# Reading a Nanobody Interface with RsfS, One Change at a Time

The target is ribosomal silencing factor RsfS from a Rhodospirillaceae bacterium. The site spans a largely hydrophobic strand surface, an adjoining helical stretch and nearby loops.

Target sequence: MSEILRDAALKVLDERKAENISLIDLSSCSALTDTMIVASGGSARQLGALSGYLRDAFSKLGHKGIRIEGLPQGDWVLVDAGDVIIHLFRPEVRNYYQIEEIWDKKESV

Starting nanobody (VHH): QVQLQESGGGLVQAGGSLRLSCAASGSLANVFALTWYRQAPGKQREWVATMFGGGVLMYASSVEGRFTLSRDNAKNTVYLQMNSLKPEDTAVYYCNLIQDMSRYWGQGTQVTVSS

Here is the predicted structure of the unmutated complex.
Amino acid sequence: MSEILRDAALKVLDERKAENISLIDLSSCSALTDTMIVASGGSARQLGALSGYLRDAFSKLGHKGIRIEGLPQGDWVLVDAGDVIIHLFRPEVRNYYQIEEIWDKKESV
Amino acid sequence: QVQLQESGGGLVQAGGSLRLSCAASGSLANVFALTWYRQAPGKQREWVATMFGGGVLMYASSVEGRFTLSRDNAKNTVYLQMNSLKPEDTAVYYCNLIQDMSRYWGQGTQVTVSS
């Protein structure tokens, strides 16, 4: 399940031109979330659109309980699919928060 | 600018409960993430739980089902309810706030769980 959701999210992000896509493995520490994905987009409108594409892709896989936070502001958008959590940032906001440091992780390049 | 104060620690027997508070001196309306960490003597700091600004919660596998995050916006306080405590939960617990491009730490509160 988590691998299927992870791969679907990566496909959407790549096809829709999200930038600087990083995976953070949380399977050794987090109870429910195996993978966190962090990606950038150039505008709040693009981040909103990306979140909608992610929701649609997960729905086609039968996964319907998706939570989305950060709209309509769109500077940081969180898509919570349980096993996989995706954070979408404008680049300048991503640099401020460095979310992977919550778990003492570095972005995977 | 924002000051954090943890409270609610103490000595408790295994199987007992405690509620930790992380009280902020200012509004939590713009919080990005509030995280509890813990550090036992001679060990590295361990991630415990995170609350994101919109209410998404994440827990470490070692505490899931036993610890619960909640918040009281009127008091600018986040709580960590700790149930079914074990001796291995013994540590100084710290809250960390990420808000408005800044990170803030509390001074910590000691939790000691006796067998």

Every structure and binding outcome here comes from computation, not from measurement. Residues are numbered sequentially along each chain, without an antibody numbering scheme. All changes are made in the binder, each on the current lead, which is initially the starting nanobody.

## Trial 1: Met58His

Problem: Met58 in CDR2 rests against target Thr33, Met36, Ile85 and Trp103. Classify the predicted effect of Met58His as affinity-enhancing, affinity-reducing or neutral.

Solution: Affinity-reducing in the model, so methionine stays. Histidine keeps only the contact with target Ile85. A rigid, polar ring probably fills this greasy patch less well than a flexible, nonpolar chain.

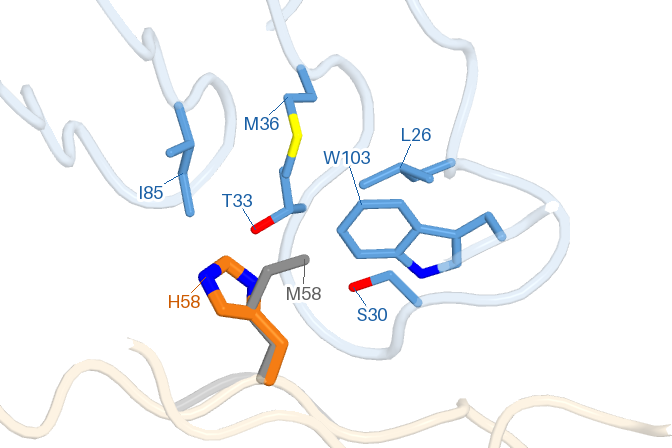
Met58His, with the old side chain gray, the new one orange, and target residues including Thr33, Met36, Ile85 and Trp103 blue. Each close-up shows one of several predicted models, with close polar atoms joined by dashes; a bond that most other predictions lack is treated as absent in the text.

## Trial 2: Phe32Tyr

Problem: Phe32 in CDR1 contacts target Trp76, Phe89, Tyr97 and Ile99. Compare Phe32Tyr with the current lead: which is predicted to bind more tightly?

Solution: The current lead. Tyrosine retains target Trp76 and Tyr97 but loses the other two, and binder Phe52 also leaves target Ile99. There may be too little room for the added hydroxyl.

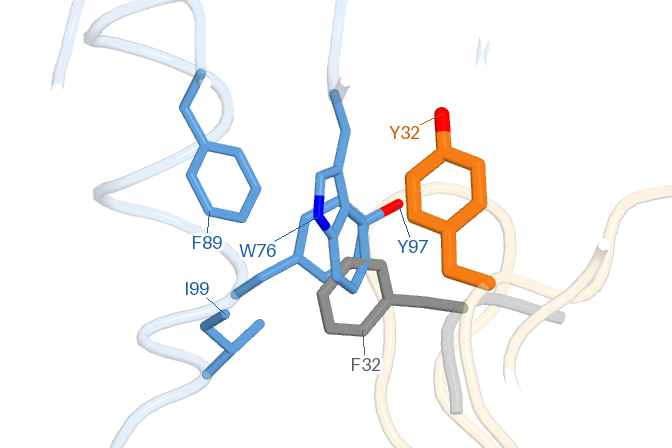
Phe32Tyr beside target Trp76, Phe89, Tyr97 and Ile99.

## Trial 3: Phe32Gly

Problem: Phe32Gly removes the ring touching those same four target residues. With this change, would the modelled binder hold on more firmly?

Solution: Yes, and this variant becomes the current lead. Glycine only grazes target Trp76 and Tyr97, but the interface rearranges. The binder's Asn30 backbone hydrogen-bonds to target Tyr97, while its Phe52 and Gln99 reach target Met36 and Tyr96, respectively. CDR2 contacts with target Glu69 and Asp80 disappear. Less bulk or a freer backbone may let the loops settle better.

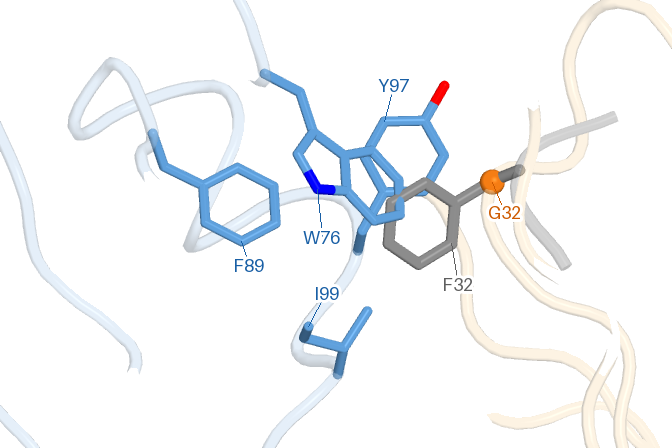
Phe32Gly beside target Trp76, Phe89, Tyr97 and Ile99.

## Trial 4: Val31Asn

Problem: Val31 in CDR1 just brushes target Tyr97. Does Val31Asn weaken predicted binding?

Solution: Yes, it does, so valine stays. Asparagine skims target Trp76. Some contacts form elsewhere, but those lost include binder Asn30 with target Tyr97 and binder Gln99 with target Tyr96. Valine may matter mainly for loop shape.

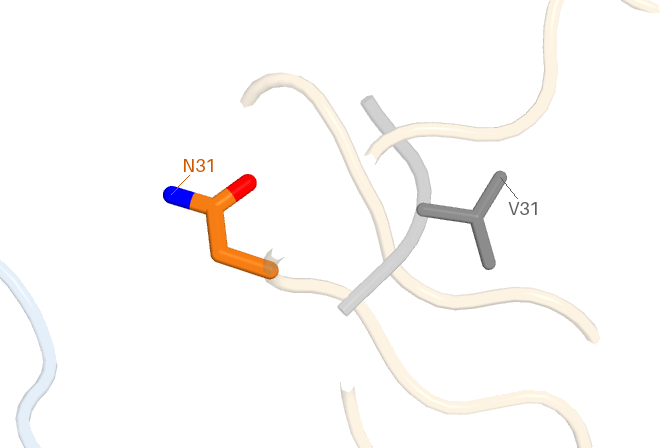
Val31Asn, with the old binder laid onto the new pose.

## Trial 5: Met101Leu

Problem: Met101 in CDR3 lies against target Asn95 and shares a backbone hydrogen bond with target Tyr96. Is it true that Met101Leu outperforms the current lead in predicted binding?

Solution: No; it underperforms and is dropped. Leucine makes only glancing contact with target Asn95, Tyr96 and Gln98, and the hydrogen bond goes. Its branching may hold the backbones apart.

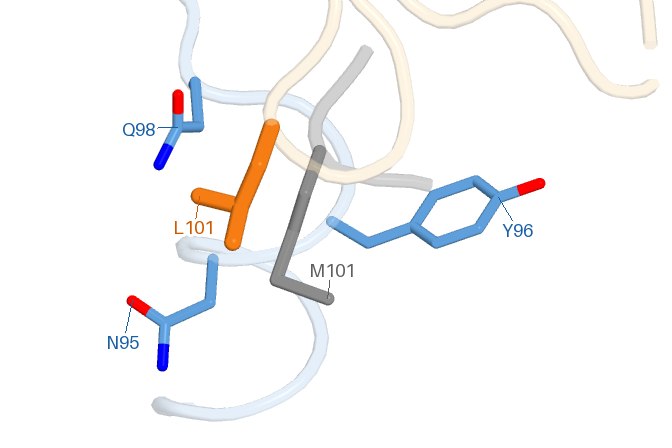
Met101Leu near target Asn95, Tyr96 and Gln98.

## Trial 6: Ser102Gly

Problem: Ser102 in CDR3 has no lasting contact with the target. Weaker or stronger in the model: the binder with Ser102Gly?

Solution: Weaker, so serine stays. Glycine makes no steady contact either. Binder Gln99 and Asp100 lose their packing and backbone hydrogen bond, respectively, with target Tyr96, although neighbours gain packing. Extra flexibility may unsettle CDR3.

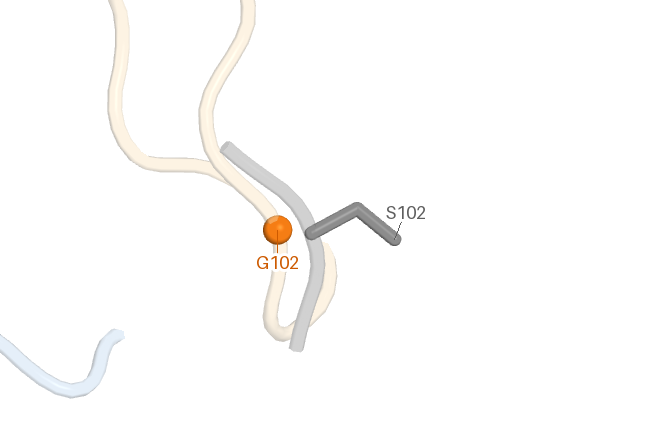
Ser102Gly, with no target residue close enough to draw.

## Trial 7: Phe52Ile

Problem: Phe52 in CDR2 nestles among target Met36, Trp76, Leu78, His87, Ile99 and Ile102. Is Phe52Ile predicted to be affinity-enhancing, affinity-reducing or neutral?

Solution: Affinity-reducing in the model, so phenylalanine stays. Of those six partners, isoleucine keeps only Trp76. It is hydrophobic too, but apparently too short to span this pocket.

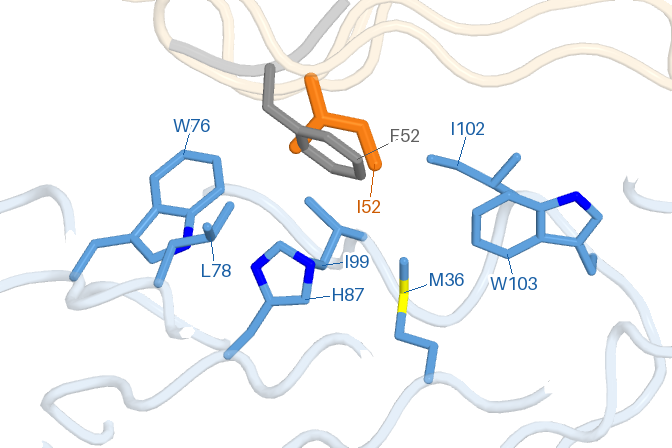
Phe52Ile among target Met36, Trp76, Leu78, His87, Ile99, Ile102 and Trp103.

## Trial 8: Gln99Trp

Problem: Gln99 in CDR3 leans on target Tyr96. Compare Gln99Trp with the current lead: which is expected to bind more tightly?

Solution: The current lead. Tryptophan both touches and hydrogen-bonds to target Tyr96, but binder Asp100 loses its backbone bond to that residue. The bulky ring may displace a more valuable interaction than it adds.

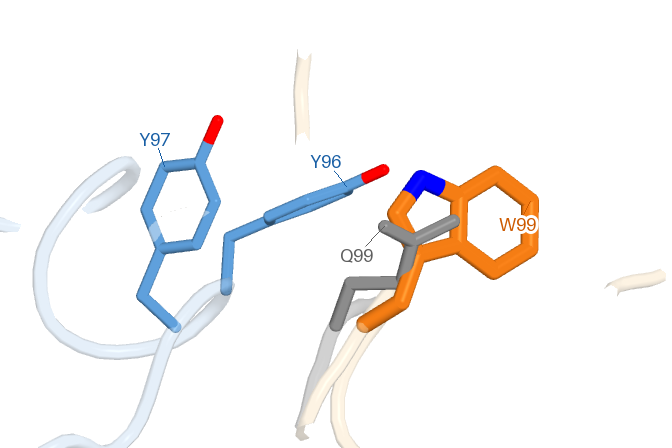
Gln99Trp beside target Tyr96 and Tyr97.

## Trial 9: Val31Ile

Problem: Val31Ile adds one carbon to the CDR1 side chain that brushes target Tyr97. Would the modelled binder hold on more firmly?

Solution: No, far less firmly, and the change is dropped. Isoleucine lightly touches target Trp76 and Tyr97, while elsewhere some packing and a salt bridge are traded for others. These contacts do not explain so large a loss.

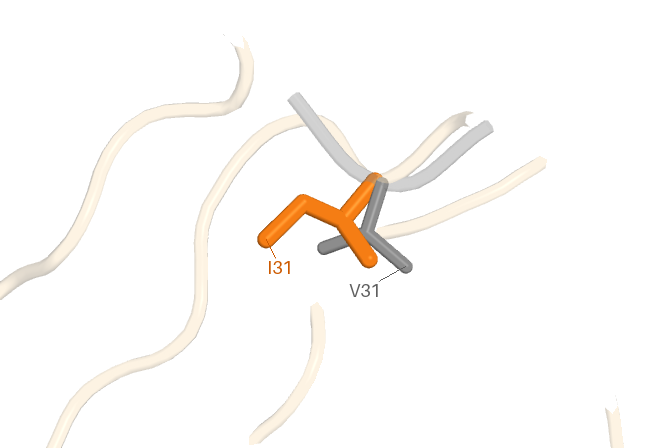
Val31Ile, with no target residue close enough to draw.

## Trial 10: Gly53Arg

Problem: Gly53 in CDR2 has no consistent partner on the target. Does Gly53Arg weaken predicted binding?

Solution: No, it strengthens it, and joins Phe32Gly in the current lead. Arginine forms a salt bridge with target Asp75, lies against target Trp76 and hydrogen-bonds to its backbone. Binder Phe52 gains target Trp103, though binder Arg45 loses a salt bridge to target Asp104. The long side chain probably helps by reaching surface that glycine cannot.

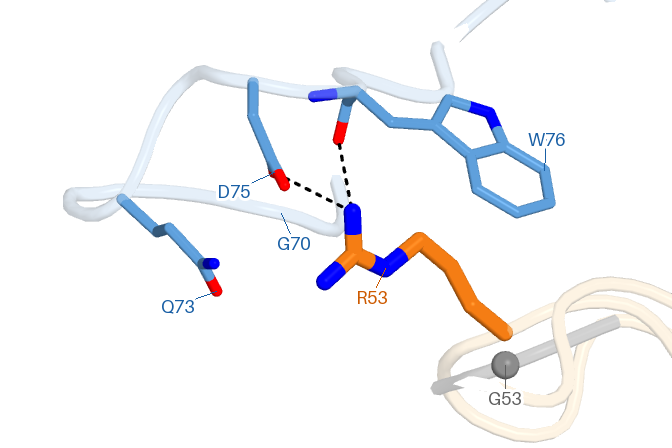
Gly53Arg near target Gly70, Gln73, Asp75 and Trp76.

## Trial 11: Tyr59Phe

Problem: Tyr59 in CDR2 hydrogen-bonds to target Ala31, backbone to backbone. Is it fair to say that Tyr59Phe outperforms the current lead in predicted binding?

Solution: No; performance is on par, and tyrosine stays. Phenylalanine keeps the backbone bond, which suggests that the hydroxyl contributes little.

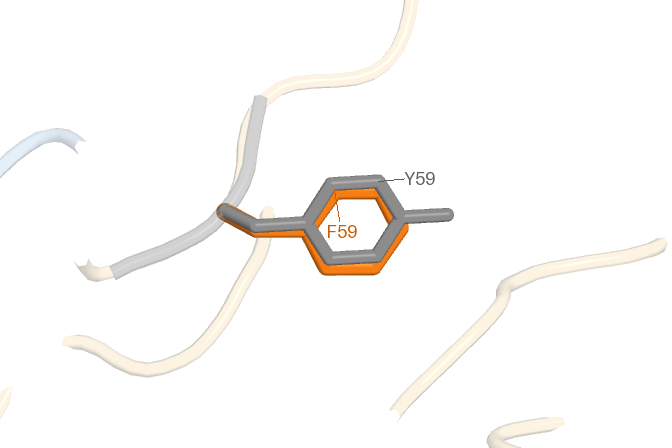
Tyr59Phe, with no target residue close enough to draw.

## Trial 12: Phe52Ile alongside Arg53

Problem: Binder Phe52 now touches target Trp103 as well as its six earlier partners. Weaker or stronger in the model: this binder with Phe52Ile?

Solution: Far weaker, so phenylalanine stays. Isoleucine reaches only target Trp76 and His87, and binder Arg53, Val56 and Met58 each lose a contact. The ring likely both fills the pocket and positions the rest of CDR2.

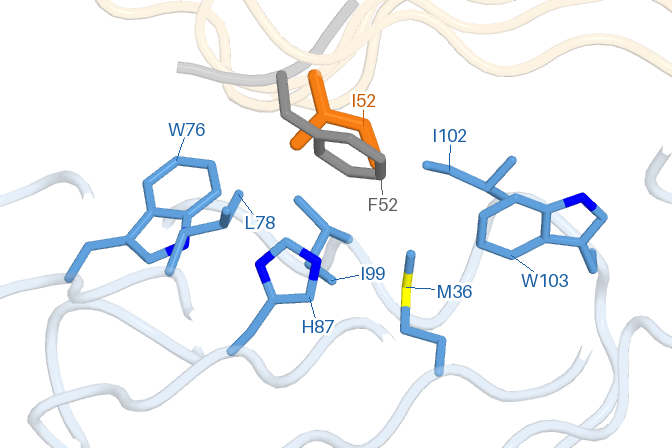
Phe52Ile among target Met36, Trp76, Leu78, His87, Ile99, Ile102 and Trp103.

## Trial 13: Gly32Ala

Problem: Gly32 in CDR1 grazes target Trp76 and Tyr97. Classify the predicted effect of Gly32Ala as affinity-enhancing, affinity-reducing or neutral.

Solution: Affinity-reducing in the model, so glycine stays. Alanine contacts both rings more fully, but CDR3 contacts shift, and binder Gln99 and Asp100 lose interactions with target Tyr96. Even a methyl group seems to disturb the arrangement that glycine allows.

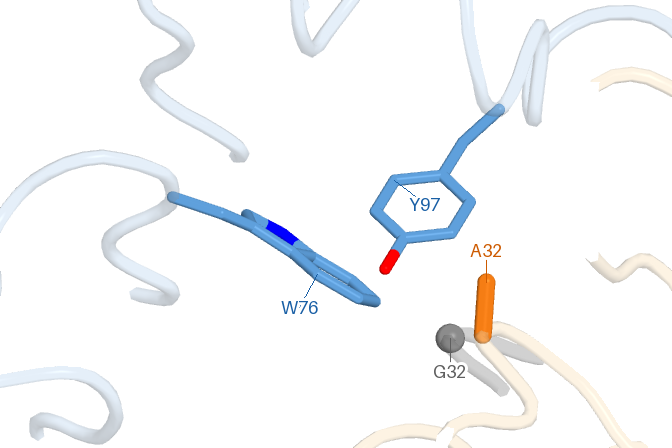
Gly32Ala beside target Trp76 and Tyr97.

## Trial 14: Arg53Lys

Problem: Arg53 in CDR2 pairs with target Asp75 and engages target Trp76. Compare Arg53Lys with the current lead: which is predicted to bind more tightly?

Solution: Neither; they look equivalent, and arginine stays. Lysine loses the salt bridge but still rests on target Trp76 and hydrogen-bonds to its backbone. Those shared contacts probably matter more than the bridge.

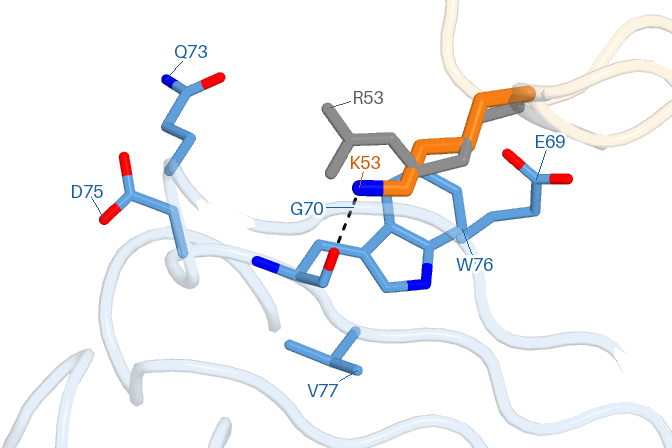
Arg53Lys near target Glu69, Gln73, Asp75 and Trp76.

## Trial 15: Arg103Asn

Problem: Arg103 in CDR3 hydrogen-bonds to the backbone of target Glu101. With Arg103Asn, would the modelled binder hold on more firmly?

Solution: No, less firmly, so arginine stays. Asparagine finds no stable partner, and binder Ile98 parts from target Gln98. The shorter chain probably cannot reach, and losing a positive charge near glutamate may also cost something.

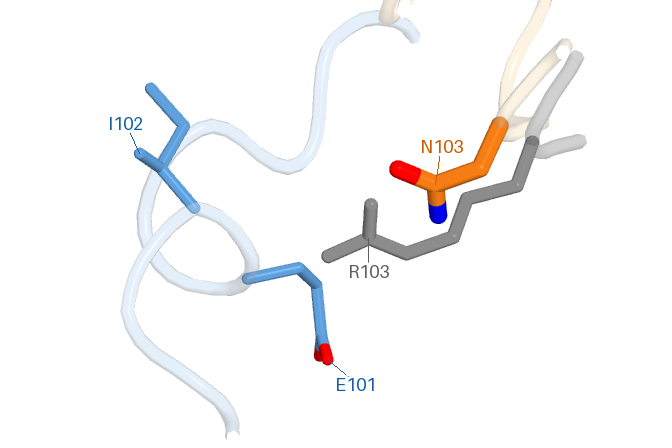
Arg103Asn near target Glu101 and Ile102.

## Trial 16: Ala33Ile

Problem: Ala33 in CDR1 makes faint contact with target Trp76, Ile99 and Ile102. Does Ala33Ile weaken predicted binding?

Solution: No, it looks unaffected, and alanine stays. Isoleucine settles against target Trp76 and Tyr97, and binder Val31 takes over from Asn30 in bonding to Tyr97. Binder Phe52 loses target Ile99, and binder Arg53 loses its salt bridge. Gains and losses plausibly cancel.

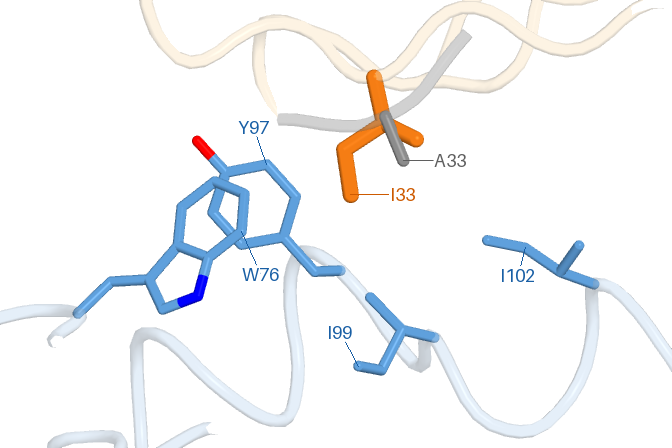
Ala33Ile among target Trp76, Tyr97, Ile99 and Ile102.

## Trial 17: Gly32Asp

Problem: Gly32Asp places a carboxylate where CDR1 skims target Trp76 and Tyr97. Is it true that this variant outperforms the current lead in predicted binding?

Solution: No; it underperforms by a wide margin and is dropped. Aspartate contacts both rings and hydrogen-bonds to target Tyr97, but binder Asn30 loses its bond there, amid other shifts. The cost of partly burying a charge probably adds to that of giving up glycine.

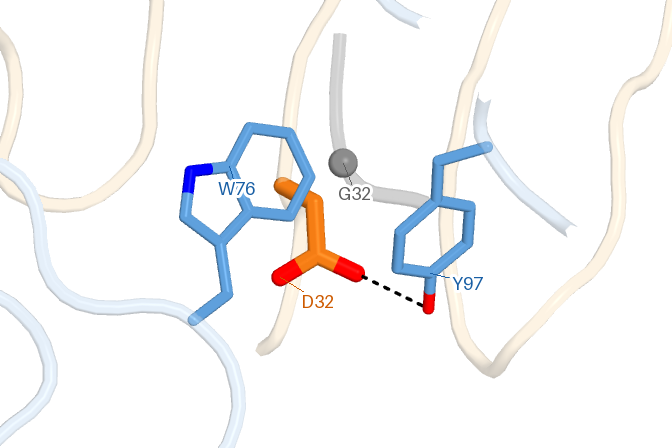
Gly32Asp beside target Trp76 and Tyr97.

## The resulting design: Phe32Gly and Gly53Arg

The best design overall carries Phe32Gly and Gly53Arg. It is predicted to bind far better than the starting nanobody, and its interface is modelled with confidence.

Final sequence: QVQLQESGGGLVQAGGSLRLSCAASGSLANVGALTWYRQAPGKQREWVATMFRGGVLMYASSVEGRFTLSRDNAKNTVYLQMNSLKPEDTAVYYCNLIQDMSRYWGQGTQVTVSS

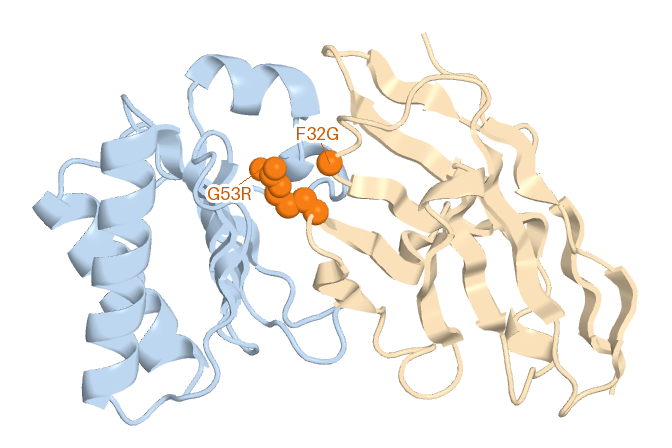
The final complex, with the target pale blue, the binder pale orange and side chains that differ from the start as orange spheres.

## What RsfS wants from a binder

The predictions favor a hydrophobic core in CDR2: an aromatic Phe52 in the pocket around target Trp76, Leu78 and His87, and a flexible Met58 against target Met36, Ile85 and Trp103. At binder position 53 they favor a long, positive hydrogen-bond donor, arginine or lysine, that reaches target Trp76.

In CDR1, they favor glycine at 32 and valine at 31, although neither makes much contact. In CDR3, they favor keeping Gln99, Met101, Ser102 and Arg103, probably to preserve hydrogen bonds with the backbone of target Tyr96 and Glu101. Binder position 33 tolerates isoleucine, and 59 tolerates phenylalanine. Framework Tyr37, Trp47, Ser61 and Glu64 also contact the target, but their importance is untested.

The predictions disfavor shrinking the ring at binder position 52 to isoleucine, putting polar histidine at 58, shortening 103 to asparagine, and placing asparagine or especially isoleucine at 31. Every side chain tried at 32 does worse than glycine, aspartate by a wide margin, even though each touches the target more.